Client: The target is a bacterial N-acetyltransferase domain-containing protein: MQLVYPSEEYRLAFERFYDDFVNHDKENASYYEGGKKNFDRYIQSLIDESNGVNLPEGYVPCHHYWLVDSSQEILGVIRIRHNINTPFLSHEAGHIGYDIAPRFRGQGYGKAMLKLALPKACQLGIATALITADEDNIASRTVIEHNGGQLDKIVQGKVFQYPIARYWVDCCC

The starting design is a 66-residue minibinder: SEEKKEAALYLIEIVQVAFERGRIPRSTAEKLRERLLEAYRSPSDDHEEFLSFVFKFLAKGLKSNN

The predicted pose of the binder on its target:
């Protein structure tokens, strides 16, 4: 089980990953729809984000990784913003966002994926990552806490009008 | 005018994160981003009403179901 850069070799695995969301978590499927419509262009867009080129206005550079197993299944995805230098990112969004494919949830893969990602964050110059989750998102909070996340505070979101748990996670540089 | 440009960029960031978290569909995110970029490039009084609408829309429709 390893983190890889998104690449062409995972085309069929990505189709299965996307279908899993469509069938079991439709609300989150739309984020991945671009990869279904044009996989080659989607891969290039993720590489571009990692390199800080061709960024849409308002975006910060962001590295993307896929958690893959020995069967070439995509178990999850994780992204690391290179910085959080805006009020919204530093208050509510944080450095790291991730998701586990619905069929693979509840099996410890989120914990393993975040553990593998922390050295990647360190390589990007992030010594302590801000990671946020909805207060009631117990699964996400468990992943963060398992990786040594220290609760900073629960805040009422200024935009997302619900409580947000803010965590600082040491990337062990 | 610079404050209005910064407000538009702020909302573009929020739209992106809302999309990342599955809170709005891709078509909605693309339409909002396009209109917000217009407001960023050429701020006007019409855009202030649009910016207020986007903020209220995102606040109302952004409750996570996970």
């Amino acid at each position: 089980m390893q983190l890889v850069y998104p690449s062409e070799e995972y085309r069929l695995a990505f189709e299965r990953f996307y279908d899993d969301f469509v069938n079991h978590d439709k609300e989150n499927a739309s984020y991945y729809e671009g990869g279904k419509k044009n996989f080659d262009r989607y891969i290039q867009s993720l590489i571009d984000e990692s390199n800080g080129v061709n960024l849409p206005e308002g975006y910060v550079p962001c590295h993307h990784y896929w958690l893959v197993d020995s069967s070439q299944e995509i178990l999850g995805v994780i992204r690391i913003r290179h910085n959080i230098n805006t009020p919204f990112l530093s208050h509510e969004a944080g450095h790291i966002g991730y998701d586990i494919a619905p069929r693979f949830r509840g099996q410890g893969y989120g914990k393993a994926m975040l553990k593998l990602a922390l050295p990647k964050a360190c390589q990007l110059g992030i010594a302590t990552a801000l990671i946020t989750a909805d207060e009631d998102n117990i699964a996400s909070r468990t992943v963060i806490e398992h990786n040594g996340g220290q609760l900073d505070k629960i805040v009422q979101g200024k935009v997302f009008q619900y409580p947000i748990a803010r965590y600082w996670v040491d990337c062990c540089c | 005018s610079e404050e209005k440009k910064e407000a538009a960029l702020y909302l573009i960031e929020i739209v992106q994160v809302a999309f990342e978290r599955g809170r709005i569909p891709r078509s909605t995110a693309e339409k909002l981003r396009e209109r917000l970029l217009e407001a960023y490039r050429s701020p006007s009084d019409d855009h202030e009403e649009f910016l207020s609408f986007v903020f209220k829309f995102l606040a109302k429709g952004l409750k996570s179901n996970n």

What is the site like?

Consultant: The binder's first helix lies against a hydrophobic patch of target Phe88, Val159 and Phe160. Nearby, binder Glu20 pairs with target Arg79 and Arg81, and binder Arg23 with target Asp134. Every structure and outcome here is a prediction, with no experimental measurement behind it. Each step edits the best binder so far, called the parent.

Client: Take isoleucine 12 to asparagine with alanine 59 to glutamate. Ile12 grazes target Glu57 and Gly58, and Ala59 grazes target Val159 and Gln161. Is this variant worse than the parent?

Consultant: Yes, it is predicted to be far worse, with no reliable placement on the target. Such light contacts hardly explain that, though polar replacements might disturb the binder's own packing.

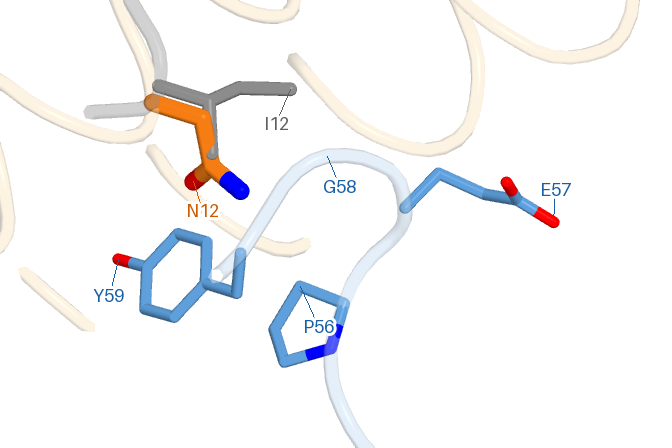
Isoleucine 12 to asparagine, with the old side chain gray, the new one orange, and target Pro56, Glu57, Gly58 and Tyr59 blue. Only one of the repeated predictions is pictured each time, with dashes for its possible hydrogen bonds; some don't hold up in repeat predictions, and the text doesn't count them.

Client: Is arginine 23 to lysine with asparagine 66 to tyrosine deleterious? Besides its salt bridge, Arg23 touches target Phe160 and hydrogen-bonds to Tyr162. Asn66 skims target Asp25, Asn28 and Asn137.

Consultant: Yes, deleterious in the prediction, and the binding mode becomes uncertain. Lysine keeps the charge but may not replace arginine's flat, hydrogen-bonding tip. The tyrosine could also be responsible.

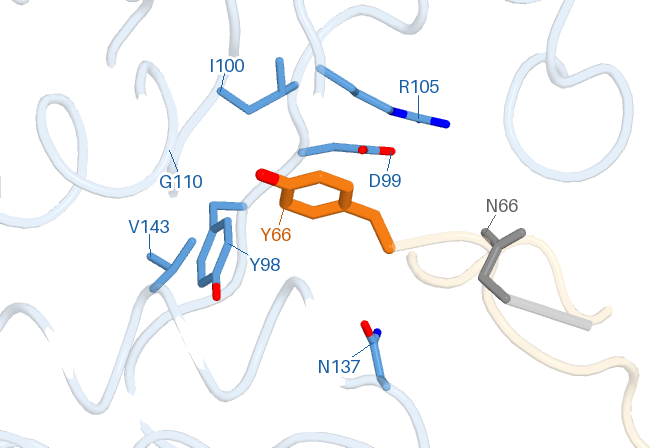
Asparagine 66 to tyrosine, laid onto the parent's pose, with target residues including Tyr98, Asp99 and Asn137.

Client: Does binding get worse or better with glycine 22 to arginine and tyrosine 40 to asparagine? Gly22 brushes target Glu27 and Asn28, while Tyr40 rests on target Glu57.

Consultant: Most likely neither, by prediction, so the parent stays. Arg22 meets target Asn28, hydrogen-bonds to Tyr32 and forms a salt bridge with Asp99, while Asn40 nearly loses target Glu57. Polar contacts appear elsewhere too, without net benefit.

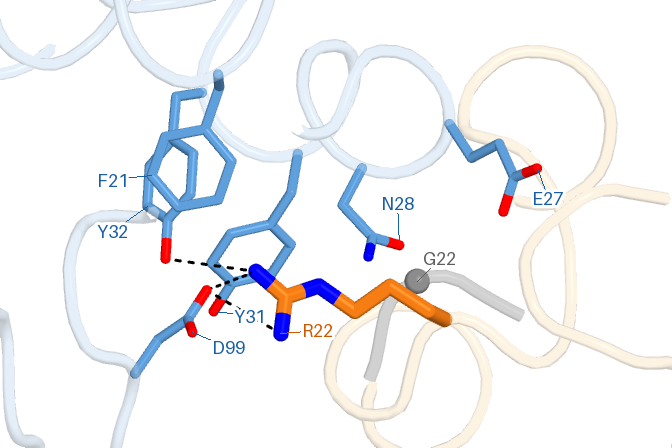
Glycine 22 to arginine, with target residues including Asn28, Tyr32 and Asp99.

Client: Consider isoleucine 14 to tryptophan with arginine 21 to methionine. Ile14 sits on the hydrophobic patch, and Arg21 hydrogen-bonds to target Thr132 and the Ala93 backbone. Is that worse?

Consultant: Yes, computed binding is much worse, and no convincing complex emerges. Tryptophan may crowd the patch, and methionine cannot donate those hydrogen bonds. Either could account for it.

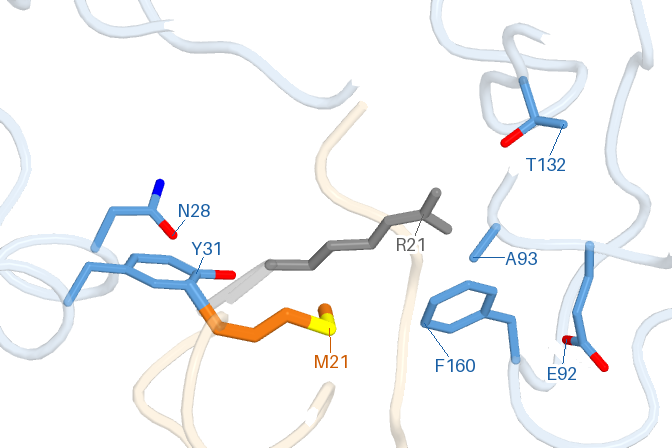
Arginine 21 to methionine, with target residues including Ala93 and Thr132.

Client: Is glutamate 13 to aspartate with alanine 18 to glutamate deleterious? Glu13 hydrogen-bonds to target Thr86 and lies along Phe88 and Leu89. Ala18 just reaches target Phe160.

Consultant: Yes, it is predicted to be strongly deleterious, leaving the pose unresolved. Aspartate may be too short, and Glu18 would put a charge beside an aromatic ring.

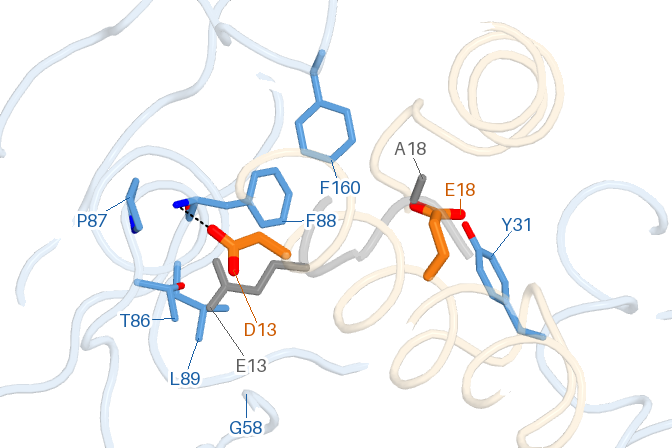
Glutamate 13 to aspartate and alanine 18 to glutamate, with target residues including Thr86, Phe88 and Phe160.

Client: What about isoleucine 14 to alanine alone? Ile14 contacts target Phe88, Val159 and Phe160. Worse or better?

Consultant: Far better, by prediction, and this becomes the parent. Ala14 keeps target Phe88 and Val159, while binder Tyr10 gains target Pro87, Lys158 and a hydrogen bond to Glu92. A few contacts go, including those to target Ala93. A smaller side chain probably lets the helix settle more comfortably, which also fits the tryptophan result.

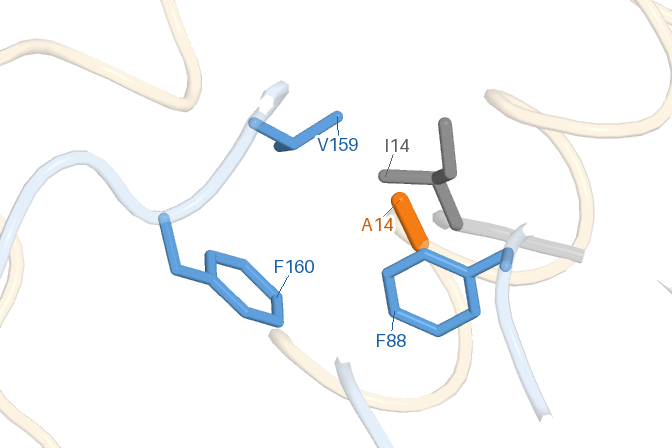
Isoleucine 14 to alanine, with target Phe88, Val159 and Phe160.

Client: Is valine 17 to isoleucine with alanine 59 to leucine worse than this parent? Val17 touches target Phe88 and Phe160, and Ala59 touches target Gln161.

Consultant: Yes, it is expected to bind far worse. Those contacts survive, and Ile17 adds target Ala93 while Leu59 adds target Val159. The contacts alone don't explain the loss; perhaps extra bulk prevents close seating.

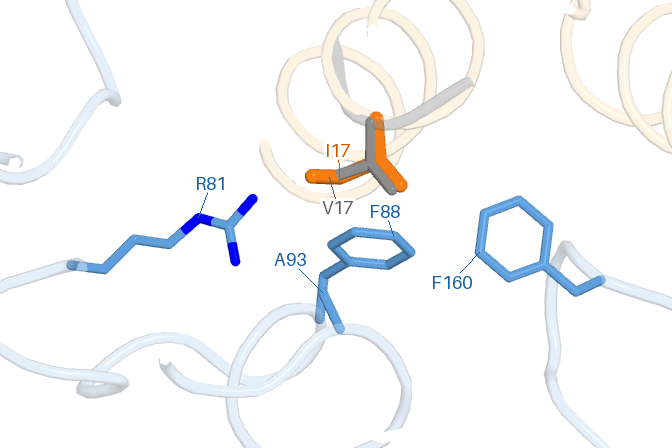
Valine 17 to isoleucine, with target Arg81, Phe88, Ala93 and Phe160.

Client: Is phenylalanine 19 to methionine with arginine 23 to tryptophan deleterious? Phe19 covers target Ser30 and Tyr31, and Arg23 engages target Asp134 and Phe160.

Consultant: Yes, severely so as modelled, with no dependable pose. Tryptophan cannot make the salt bridge, and flexible methionine may pack less well than a ring.

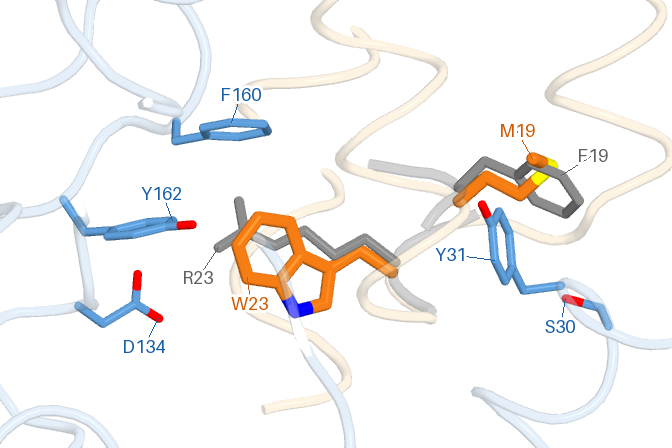
Arginine 23 to tryptophan and phenylalanine 19 to methionine, with target Ser30, Tyr31, Asp134, Phe160 and Tyr162.

Client: And arginine 23 to glutamate with tyrosine 40 to tryptophan? Arg23 pairs with target Asp134, and Tyr40 leans on target Glu57. Worse or better?

Consultant: Far worse, the prediction says, and the binder's position is unclear. Glu23 would probably repel target Asp134. Every replacement of Arg23 so far fares poorly, though always alongside another edit.

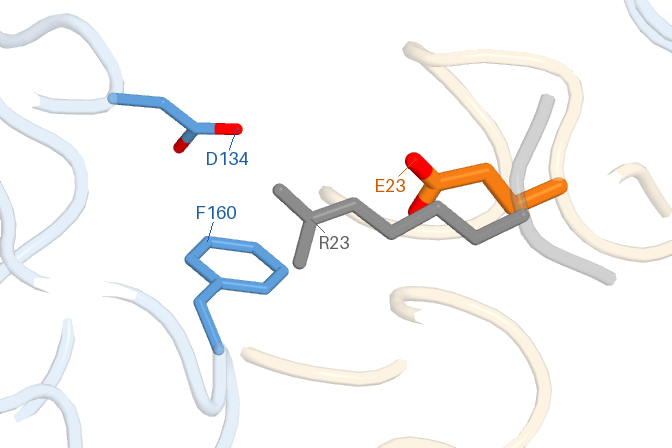
Arginine 23 to glutamate, with target Asp134 and Phe160.

Client: Next is tyrosine 10 to leucine with proline 25 to lysine. Tyr10 touches target Pro87, Phe88, Lys158 and Val159 and hydrogen-bonds to Glu92. Pro25 grazes target Ser30. Is this worse?

Consultant: No, predicted binding is better, and both edits carry forward. Leu10 keeps just target Phe88 and Val159, and Lys25 remains peripheral. Binder Ala14 gains target Phe160, and binder Arg23 regains its hydrogen bond to target Tyr162. Leucine may suit the hydrophobic patch better, but its effect isn't isolated.

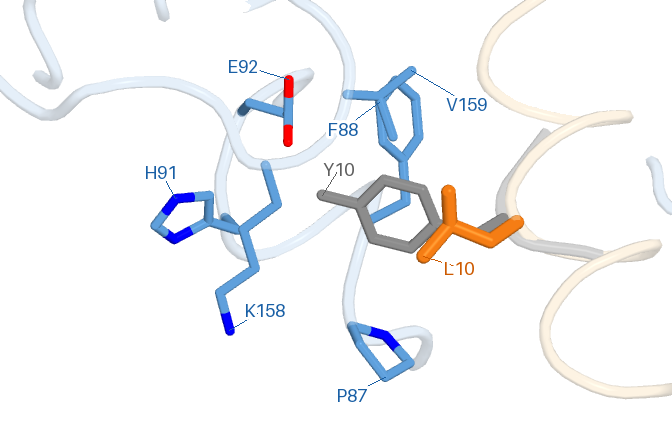
Tyrosine 10 to leucine, with target residues including Phe88, Glu92 and Val159.

Client: Is leucine 11 to valine with arginine 26 to glutamine deleterious? Leu11 has no consistent target contact, and Arg26 hydrogen-bonds through its backbone to target Ser30.

Consultant: Yes, the computed loss is large. Val11 stays off the target and Gln26 keeps the backbone bond, but binder Arg23 loses its bond to target Tyr162, and binder Lys63 its salt bridge to target Asp136. The effect may be indirect, since valine favors helices less than leucine does.

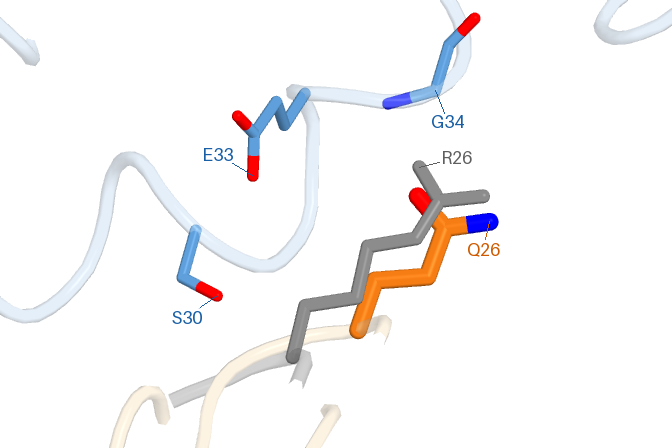
Arginine 26 to glutamine, with target Ser30, Glu33 and Gly34.

Client: Does alanine 18 to valine with glutamate 20 to phenylalanine make binding worse or better? Ala18 touches target Phe160. Glu20 lies against target Tyr31 and pairs with Arg79 and Arg81.

Consultant: Much worse, as modelled, with no trustworthy arrangement. Phenylalanine cannot balance those arginines, and valine may be too bulky against target Phe160.

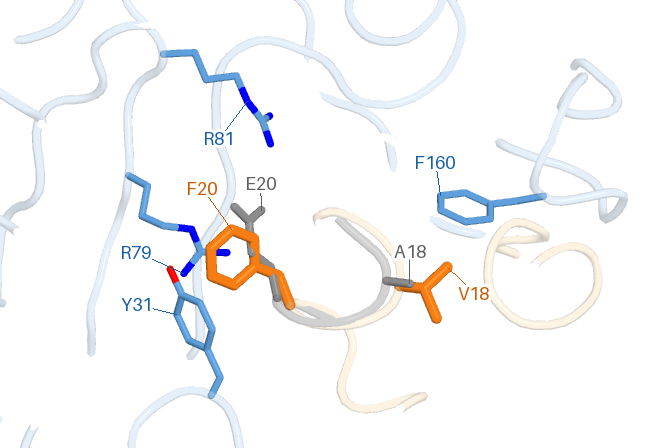
Glutamate 20 to phenylalanine and alanine 18 to valine, laid onto the parent's pose, with target Tyr31, Arg79, Arg81 and Phe160.

Client: Is leucine 11 to arginine with arginine 26 to aspartate worse? Again, Leu11 lacks a steady target partner, and the Arg26 backbone bonds to target Ser30.

Consultant: Yes, it is predicted to be far worse, and the docking is uncertain. Arg11 might disrupt the binder's packing, while Asp26 might repel target Glu33.

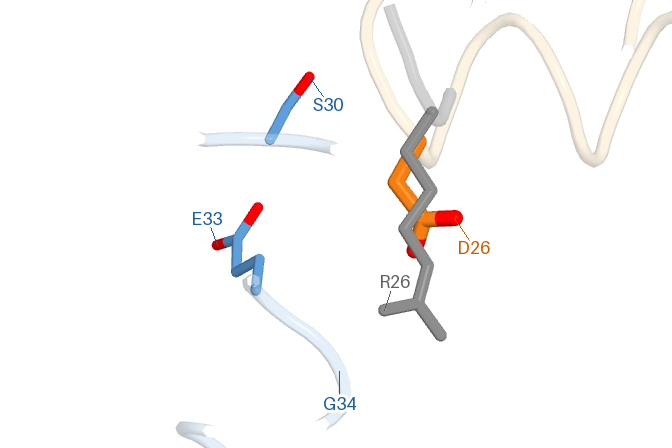
Arginine 26 to aspartate, with target Ser30, Glu33 and Gly34.

Client: Is glutamate 13 to glutamine with leucine 62 to lysine deleterious? Glu13 contacts target Thr86, Phe88 and Leu89, while Leu62 makes no lasting target contact.

Consultant: No; it is predicted to be advantageous, and both edits join the parent. Gln13 keeps those contacts and adds a hydrogen bond to the target Gly58 backbone, plausibly because an amide can donate one. Lys62 forms a salt bridge with target Asp136 and rests against Tyr162. Either edit could supply the gain.

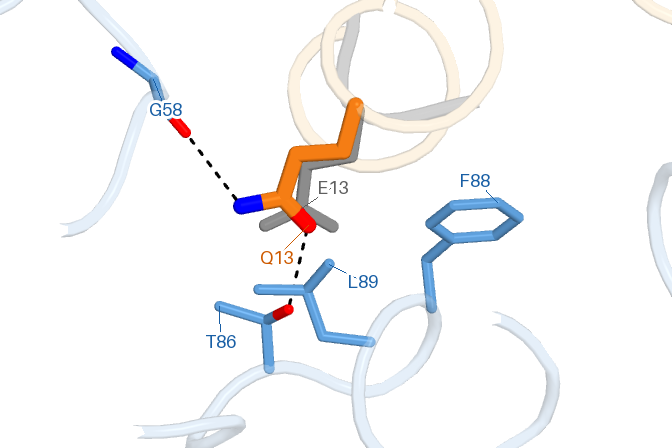
Glutamate 13 to glutamine, with target Gly58, Thr86, Phe88 and Leu89.

Client: Now glutamine 13 to glutamate with lysine 62 to alanine, where Gln13 bonds to target Gly58 and Thr86, and Lys62 to target Asp136. Worse or better?

Consultant: Worse, by prediction. Glu13 keeps target Thr86 but loses Gly58, and Ala62 forfeits the salt bridge and scarcely reaches target Tyr162. Binder Leu10 also leaves target Phe88. The added polar contacts seem useful, though their shares remain unknown.

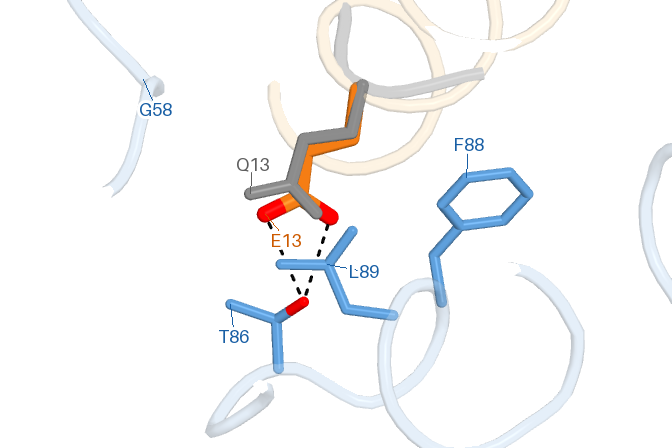
Glutamine 13 to glutamate, with target Gly58, Thr86, Phe88 and Leu89.

Client: Is leucine 37 to asparagine worse than the parent? Leu37 lies against target Glu57.

Consultant: No, predicted binding is about equivalent, so the parent stays. Asn37 only brushes target Glu57. Binder Phe55 gains target Lys158, while binder Leu10 loses target Phe88 and binder Arg33 its bond to the target Glu57 backbone. As at position 40, this packing seems to matter little.

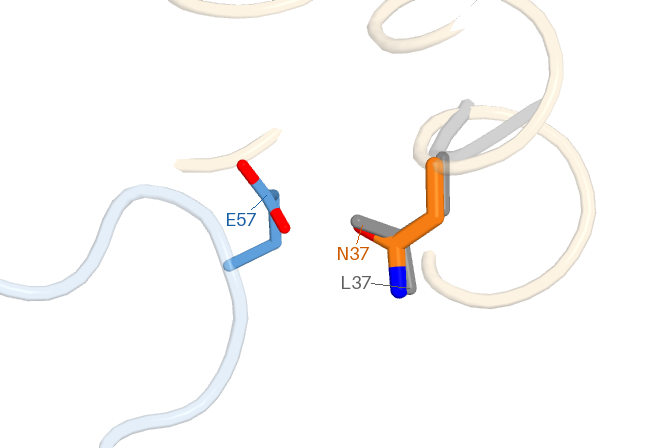
Leucine 37 to asparagine, with target Glu57.

Client: Which design is best overall?

Consultant: The one combining tyrosine 10 to leucine, glutamate 13 to glutamine, isoleucine 14 to alanine, proline 25 to lysine and leucine 62 to lysine. It has a confidently modelled interface and is predicted to bind far better than the start: SEEKKEAALLLIQAVQVAFERGRIKRSTAEKLRERLLEAYRSPSDDHEEFLSFVFKFLAKGKKSNN

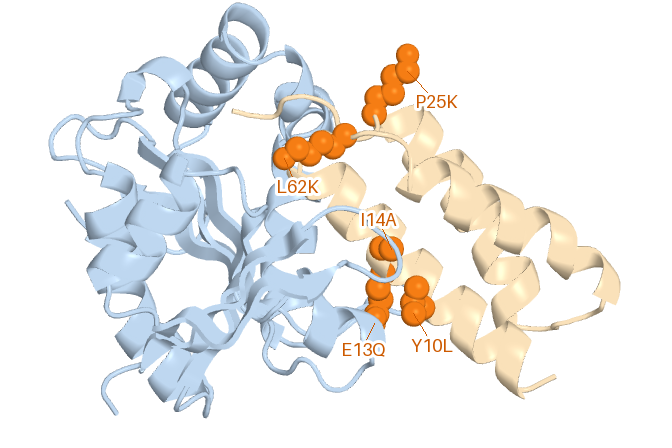
The whole final complex, with the target pale blue, the binder pale orange, and side chains that differ from the start as orange spheres.

Client: So what does this target want from a binder?

Consultant: The predictions favor compact nonpolar side chains against target Phe88, Val159 and Phe160. Binder Ala14 is the only gain traced to a single edit, and Leu10, Val17 and Ala18 surround it. Binder Phe19 covers target Tyr31.

They also favor matched polar partners, though that evidence comes from paired edits: binder Glu20 for target Arg79 and Arg81, binder Arg23 and Lys62 for target Asp134 and Asp136, and the binder's hydrogen-bond donors Gln13 and Arg21 for target Gly58 and Thr132. Packing against target Glu57 looks more forgiving.

They argue against extra bulk or charge at the hydrophobic patch, against removing or reversing the paired charges, and against assuming that a residue off the interface, such as binder Leu11, is free to change.